Biochemist: What is the target, and where does the binder sit?

Structural biologist: It is an MPN domain-containing protein from Bacteroidota. The site covers several strands and their neighbouring loops and helices, mixing hydrophobic and charged side chains. All structures and outcomes here are computed predictions, with no experimental check.

Biochemist: The target sequence is: MMPVFADLNHEEFWILILNTANRVIGKQIISKGGLAGTVADPKIIFKTALEHNAAFIILAHNHPSGNLKPSTQDLQLTKKLVEGGKMLDLQVLDHLILTDKGYYSFGDQGLI

Our starting design, a helical minibinder of 68 residues, is: MKRITRILFQVAIYFAREYARELGVSDEEFERWVEQNFSPEDFERIFRDRGFSLRRVVRFVSEYFRRQ

Folding the sequences together gives this model.
């Protein structure tokens, strides 16, 4: 009934697309993974963001386990996207891991 | 307002709008609702007091528009 991540038994990775006024103007699902993890392709993420004229993006995904700790793959992906975003003048504002009870922010941890 | 609070507010507004659309609420009606009922200050207070929960946001929207 409520559209929250608690109903998913697998990971979804999406981007939120923001305009120059820092308003969210869209959401695009990038990948749907298995229970053990989600694989997101930087080429797809940047292609999608550019096609939607993003000025900024926020990365977001859920962990079905409820674990808020980022995986090694999450860390590696985030580094690639931040650096690539700098080259494309497309700032990654944050990467959020979301559960129905809380969040983890890469920005809060100094990783962005 | 703190950086993370501003980001989480934008996330909350986006999901609230999506849910309001599922209930048949126009974007214009939703924007008026936000101005009157879901201010950044209200969100910041709730976030400070209870933490962030998308479930709580969606419930709040659902309860408001169901009464309409």

What happens with Ile4→Arg/Tyr19→His, both in the binder's first helix?

Structural biologist: The predicted effect is negative, so the starting design remains the current lead. Ile4 lies against the target's Tyr103, Ser105 and Asp108. Arginine hydrogen-bonds to Tyr103 and forms a salt bridge with Asp108, but the binder's Arg3 loses its bridge to target Asp94. Position 19 shifts from target Pro3 to Met1. New polar contacts need not mean a net gain, though either replacement could be responsible.

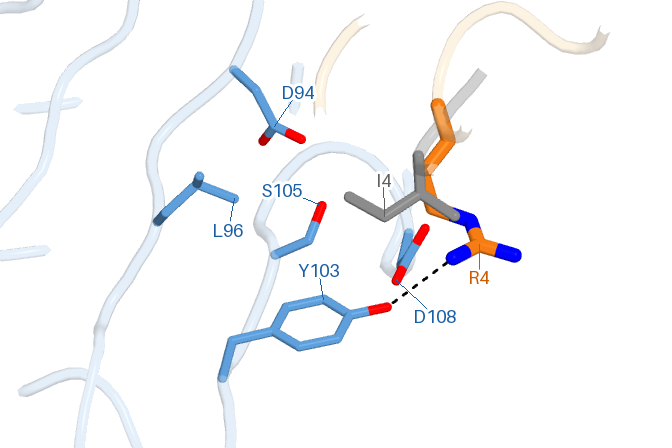
Ile4→Arg near target Asp94, Tyr103 and Asp108, with the old side chain gray, the new one orange and target residues blue. These views use one predicted model apiece and draw its polar contacts as dashes; the text goes by what most predictions agree on, which may be fewer bonds.

Biochemist: What about Arg3→Asn/Phe15→Val, in the same helix?

Structural biologist: The modelled interface deteriorates, and we keep the lead. Asparagine, short and neutral, gives up the salt bridge to target Asp94. Phe15 rests against target Lys27, whereas the smaller valine meets Val4 instead. Both losses could matter.

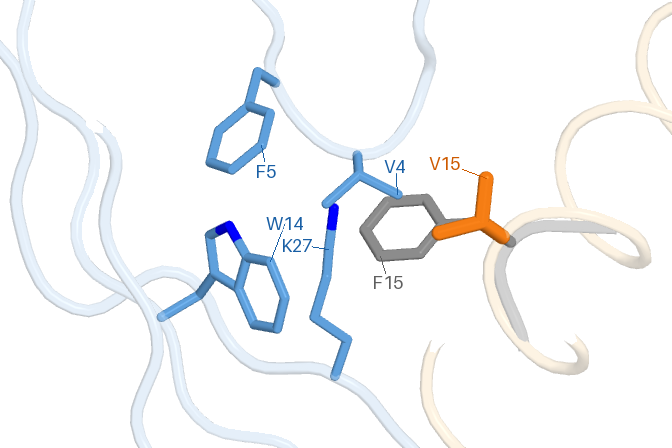
Phe15→Val with target Val4, Phe5, Trp14 and Lys27.

Biochemist: And Ile7→Met/Phe52→Asn?

Structural biologist: That variant is predicted to be harmful and is dropped. In the lead, Ile7 in the first helix touches target Asp94, and Phe52, in a loop, leans on target Tyr103. The variant cannot be placed reliably, so its contacts are unknown. Exchanging an aromatic ring for a small amide may remove useful packing, but methionine could contribute too.

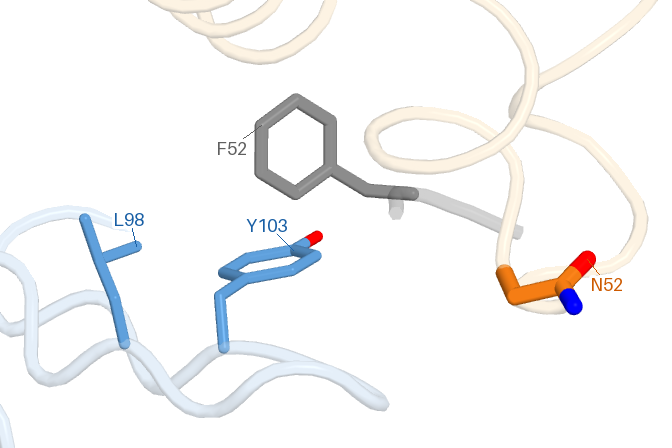
Phe52→Asn near target Leu98 and Tyr103, with the variant overlaid on the earlier design's pose.

Biochemist: How does Val58→Ile, in the fourth helix, fare?

Structural biologist: It is predicted to be harmless, with no gain, so valine stays. Valine contacts the target's Met2 and Pro3, while isoleucine finds no lasting partner. I infer that this contact with the target's N-terminus contributes little.

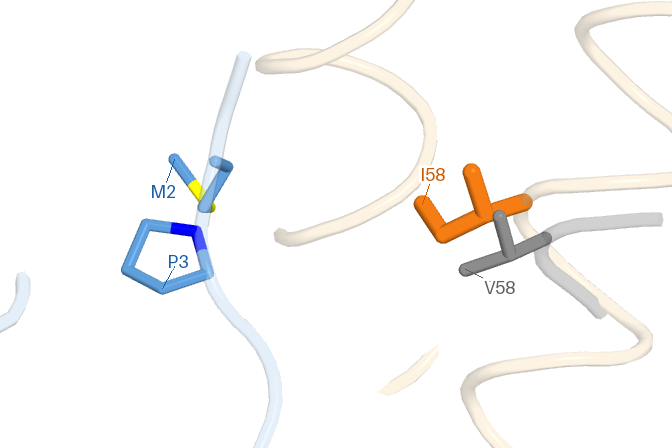
Val58→Ile beside target Met2 and Pro3.

Biochemist: Back in the first helix, what does Leu8→Lys do?

Structural biologist: The predicted effect is strongly negative, and leucine is retained. Leu8 sits against target Tyr103; with lysine, the binder's placement becomes uncertain. A likely reason is that a charged group is costly to bury where a hydrophobic side chain covers an aromatic ring.

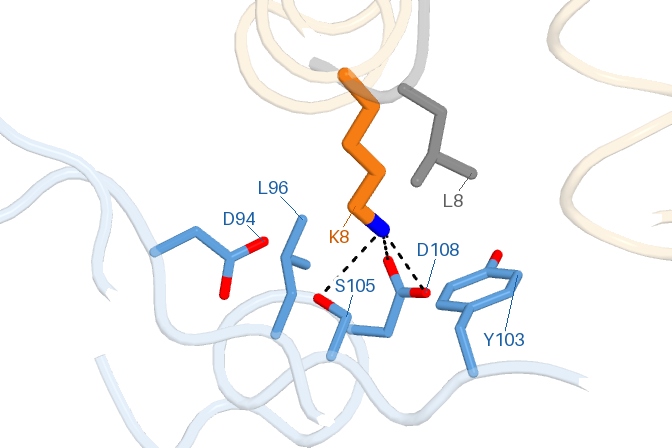
Leu8→Lys with target Leu96, Tyr103 and nearby residues.

Biochemist: And Arg55→Ala, in the fourth helix?

Structural biologist: The modelled interface is about as good as before, and the lead stands. Arg55 lies along target Asp100 and forms a salt bridge with it, while alanine merely grazes Met2. That bridge seems dispensable, perhaps because water competes well for both charges.

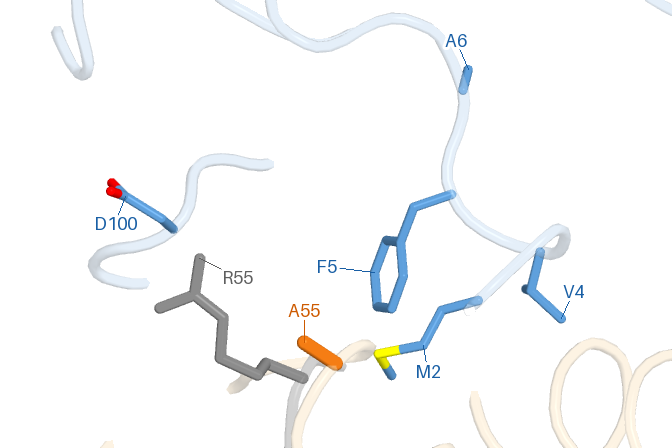
Arg55→Ala near target Met2, Val4 and Asp100.

Biochemist: What comes of Ile13→Glu, in the first helix?

Structural biologist: It is predicted to be helpful and becomes the current lead. Isoleucine has no persistent target contact. Glutamate just brushes target Arg23, and the binder's Gln10 gains a hydrogen bond to the backbone of target Asn22. An acid plausibly suits this positively charged neighbourhood better than an unpartnered hydrophobic group, even without a settled salt bridge.

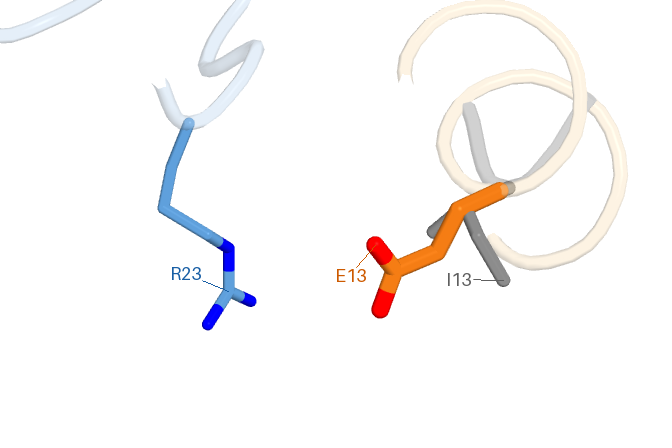
Ile13→Glu beside target Arg23.

Biochemist: How about Phe47→Tyr/Phe52→Leu, in the third helix and the following loop?

Structural biologist: Here the modelled interface deteriorates, so both phenylalanines stay. Tyr47 preserves the contact with target Tyr103, but Leu52 leaves that ring and only skims Asp100. The binder's Ser53 loses its hydrogen bond to the Asp100 backbone, and Arg55 switches its bridge to target Asp7. Leucine may be a poor substitute for the ring, though the added hydroxyl at 47 is not tested separately.

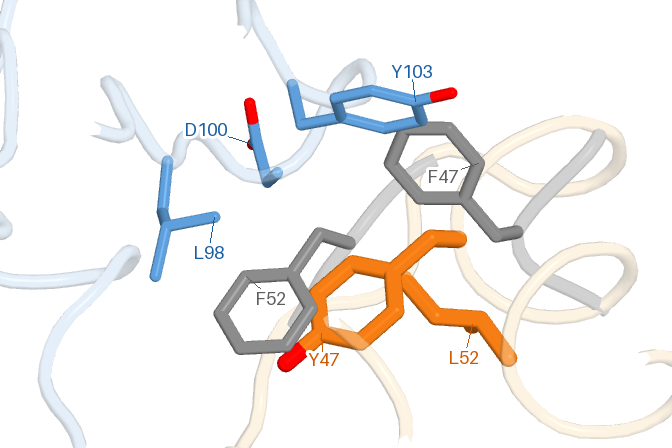
Phe47→Tyr/Phe52→Leu near target Leu98, Asp100 and Tyr103, with the old binder overlaid on the new pose.

Biochemist: What is the outcome of Tyr19→Arg/Gly51→Pro?

Structural biologist: The predicted effect is positive, and both replacements join the lead. Tyr19 is by now only lightly touching target Met1 and Met2, and arginine has no regular partner. Proline, in the loop, comes just within reach of target Lys101 and Gly102, where glycine made no stable contact. Backbone hydrogen bonds from binder Tyr14 and Ser53 to the target actually disappear, so contacts do not explain the gain. Proline might stiffen the loop, but that is conjecture.

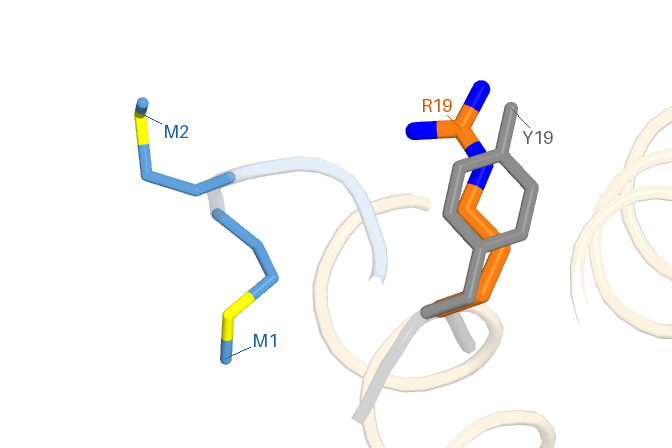
Tyr19→Arg near target Met1 and Met2.

Biochemist: And Arg3→Gln/Arg17→Gln/Leu54→Phe?

Structural biologist: The modelled interface deteriorates sharply, and none is kept. In the current lead, Arg3 bridges to target Asp94 and Asp108, hydrogen-bonds to Ser105 and touches Gly107. Glutamine manages only a faint contact with Leu93. Gln17 removes a positive charge near target Arg23, and Phe54, in the fourth helix, adds target Leu98 to the existing Val4 contact. Those look benign, so I suspect the lost Arg3 network, without being able to isolate it.

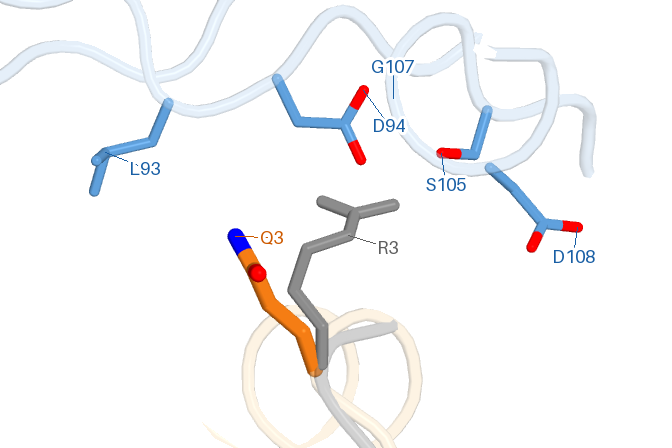
Arg3→Gln with target Leu93, Asp94, Ser105 and Asp108.

Biochemist: What does Arg3→Leu do alone?

Structural biologist: It is predicted to be harmful, so arginine remains. Leucine loses the salt bridges and hydrogen bond and establishes nothing in their place. This does isolate position 3. Together with the asparagine and glutamine variants, it suggests that the target's acidic patch favors a long, positively charged side chain.

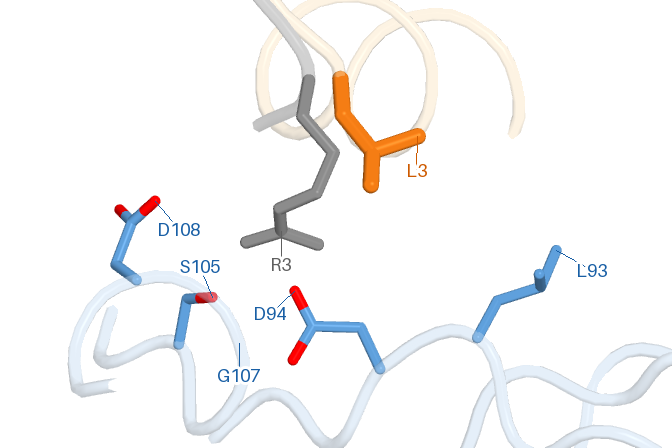
Arg3→Leu facing target Asp94, Ser105, Gly107 and Asp108.

Biochemist: And Tyr14→Ser, midway along the first helix?

Structural biologist: The predicted effect is neutral, leaving the lead unchanged. Tyrosine spreads across the target's Leu16, Val24, Gly26 and Lys27, and serine keeps only Leu16. However, binder Gln10 now meets target Val24, Glu18 meets Lys27, and Ile7 reaches Leu96. These adjustments may compensate; a broad contact is not necessarily an essential one.

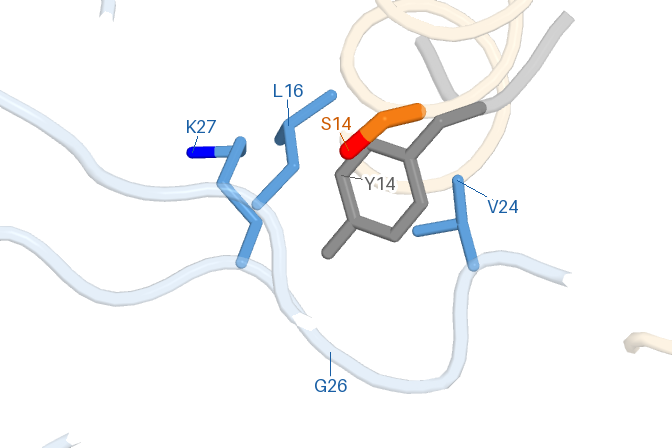
Tyr14→Ser with target Leu16, Val24, Gly26 and Lys27.

Biochemist: What about Pro51→Glu/Phe52→Ile in the loop?

Structural biologist: The predicted effect is negative and large, so the loop stays as it is. Phe52 nestles against target Leu98 and Tyr103, and Pro51 grazes Lys101 and Gly102. Neither new residue holds a target contact. Asparagine, leucine and isoleucine at 52 all appear in poorer variants, which points to a preference for the aromatic ring, although each comes with another replacement.

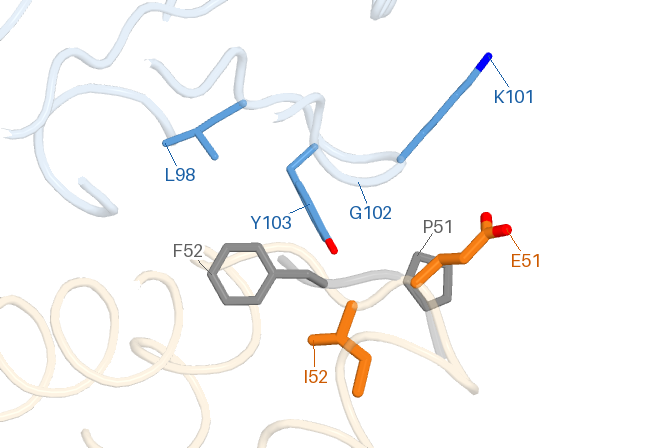
Pro51→Glu/Phe52→Ile near target Leu98, Lys101, Gly102 and Tyr103.

Biochemist: How does Ile7→Leu/Ser53→Thr turn out?

Structural biologist: The modelled interface improves, making this the current lead. Ile7 contacts target Ile58 and Leu93; leucine keeps those and extends to Asp94 and Leu96. In the loop, threonine rests more fully against target Asp100 than serine does. Binder Glu13 also forms a salt bridge with target Arg23. Leucine branches farther from the backbone and may fill this largely hydrophobic patch better, but the gain belongs to the pair.

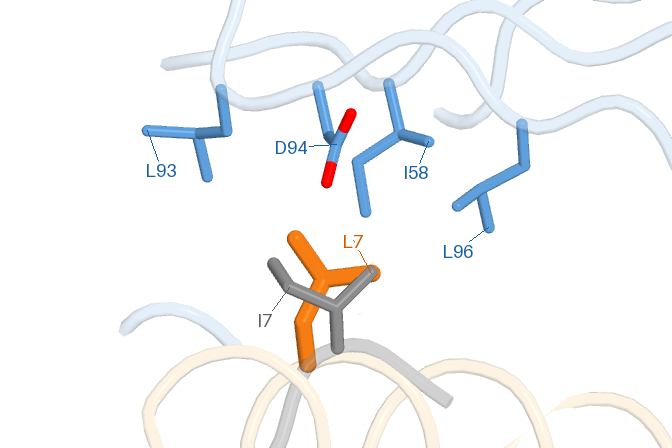
Ile7→Leu among target Ile58, Leu93, Asp94 and Leu96.

Biochemist: And Leu7→Val/Phe15→Met?

Structural biologist: That is predicted to be very harmful, and the lead is kept. The shorter valine retains only target Leu96. Phe15 now lies against the target's Trp14, Leu16 and Lys27, whereas methionine scarcely reaches Trp14. Packing thins at both positions, so either could account for the drop.

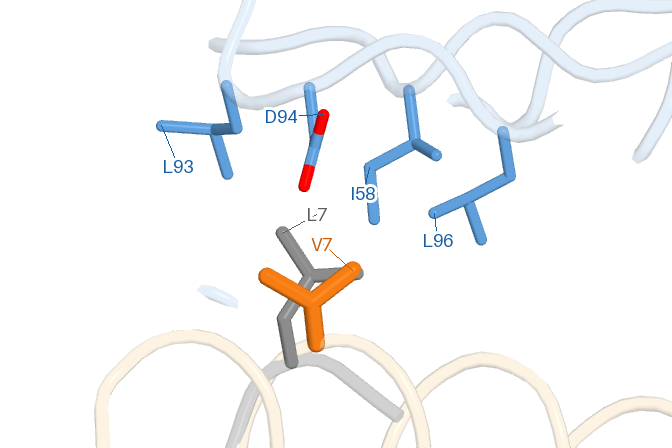
Leu7→Val among target Ile58, Leu93, Asp94 and Leu96.

Biochemist: What happens with Gln10→Asn/Trp33→Phe/Arg50→Ile?

Structural biologist: The combination is predicted to be helpful and is carried forward. Gln10 leans on target Arg23, while the shorter asparagine hydrogen-bonds to the Asn22 backbone. Position 33, in the second helix, and position 50, in the loop, have no consistent target contact before or after. Binder Arg3 lets go of target Ser105, Gly107 and Asp108 but keeps Asp94. The hydrogen bond may help, as may changes within the binder itself.

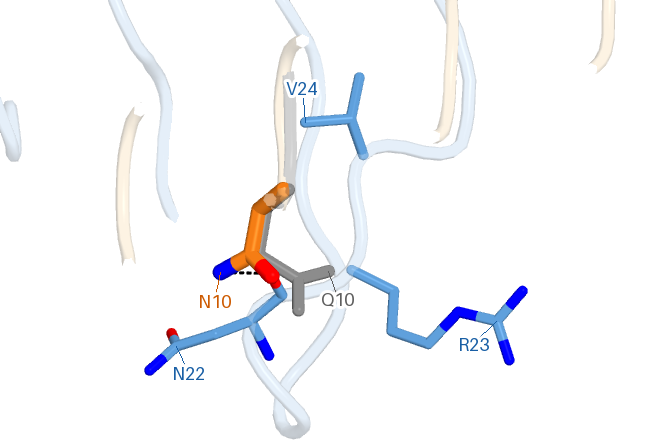
Gln10→Asn beside target Asn22, Arg23 and Val24.

Biochemist: And Phe15→Met on its own?

Structural biologist: The modelled interface deteriorates greatly, so phenylalanine stays. Methionine contacts target Trp14 but loses Leu16 and Lys27. The damage spreads: binder Leu7 and Leu8 leave target Leu96, and Phe52 leaves Tyr103. I infer that the broad, rigid ring helps seat the whole binder, which also fits the earlier variant with valine here. Methionine might likewise explain much of the loss in Leu7→Val/Phe15→Met.

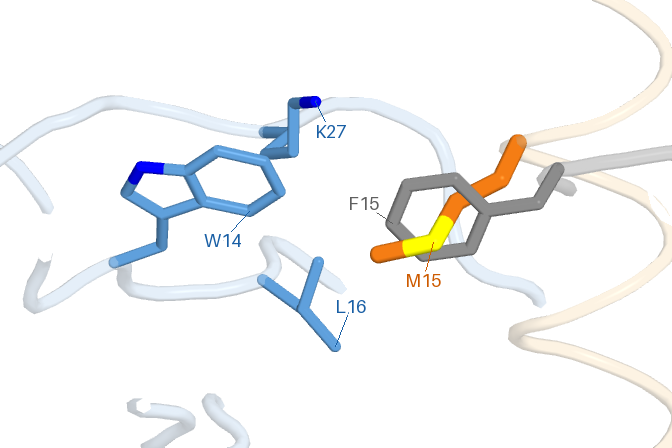
Phe15→Met with target Trp14, Leu16 and Lys27.

Biochemist: Which design is best overall?

Structural biologist: The one carrying Ile7→Leu/Gln10→Asn/Ile13→Glu/Tyr19→Arg/Trp33→Phe/Arg50→Ile/Gly51→Pro/Ser53→Thr. It is predicted to be far better than the start, with a confidently modelled interface.

Its sequence is: MKRITRLLFNVAEYFARERARELGVSDEEFERFVEQNFSPEDFERIFRDIPFTLRRVVRFVSEYFRRQ

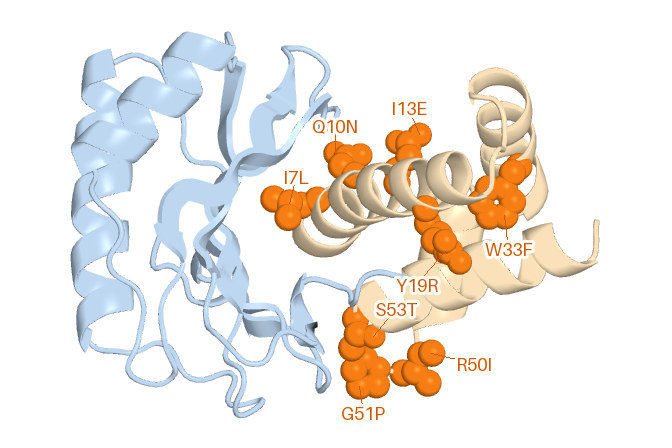
The final complex, with the target pale blue, the binder pale orange and side chains that differ from the start shown as orange spheres.

Biochemist: So what does this target want from a binder?

Structural biologist: The predictions favor a first helix with Phe15 against the target's Trp14, Leu16 and Lys27, Leu8 against Leu96 and Tyr103, and Arg3 paired with Asp94. They also favor an acid at binder position 13, near target Arg23. Single replacements support each of these.

With less certainty, because they change only in combinations, the predictions favor binder Phe52 against target Tyr103, Leu7 by target Ile58, Leu93 and Leu96, and Asn10 reaching the target's Asn22 backbone, along with Pro51 and Thr53 in the loop. Binder positions 14, 55 and 58 tolerate the replacements tried.

The things to avoid, by these predictions, are lysine at binder position 8, losing the positive charge at 3, and trading the ring at 15, and probably at 52, for a non-aromatic side chain.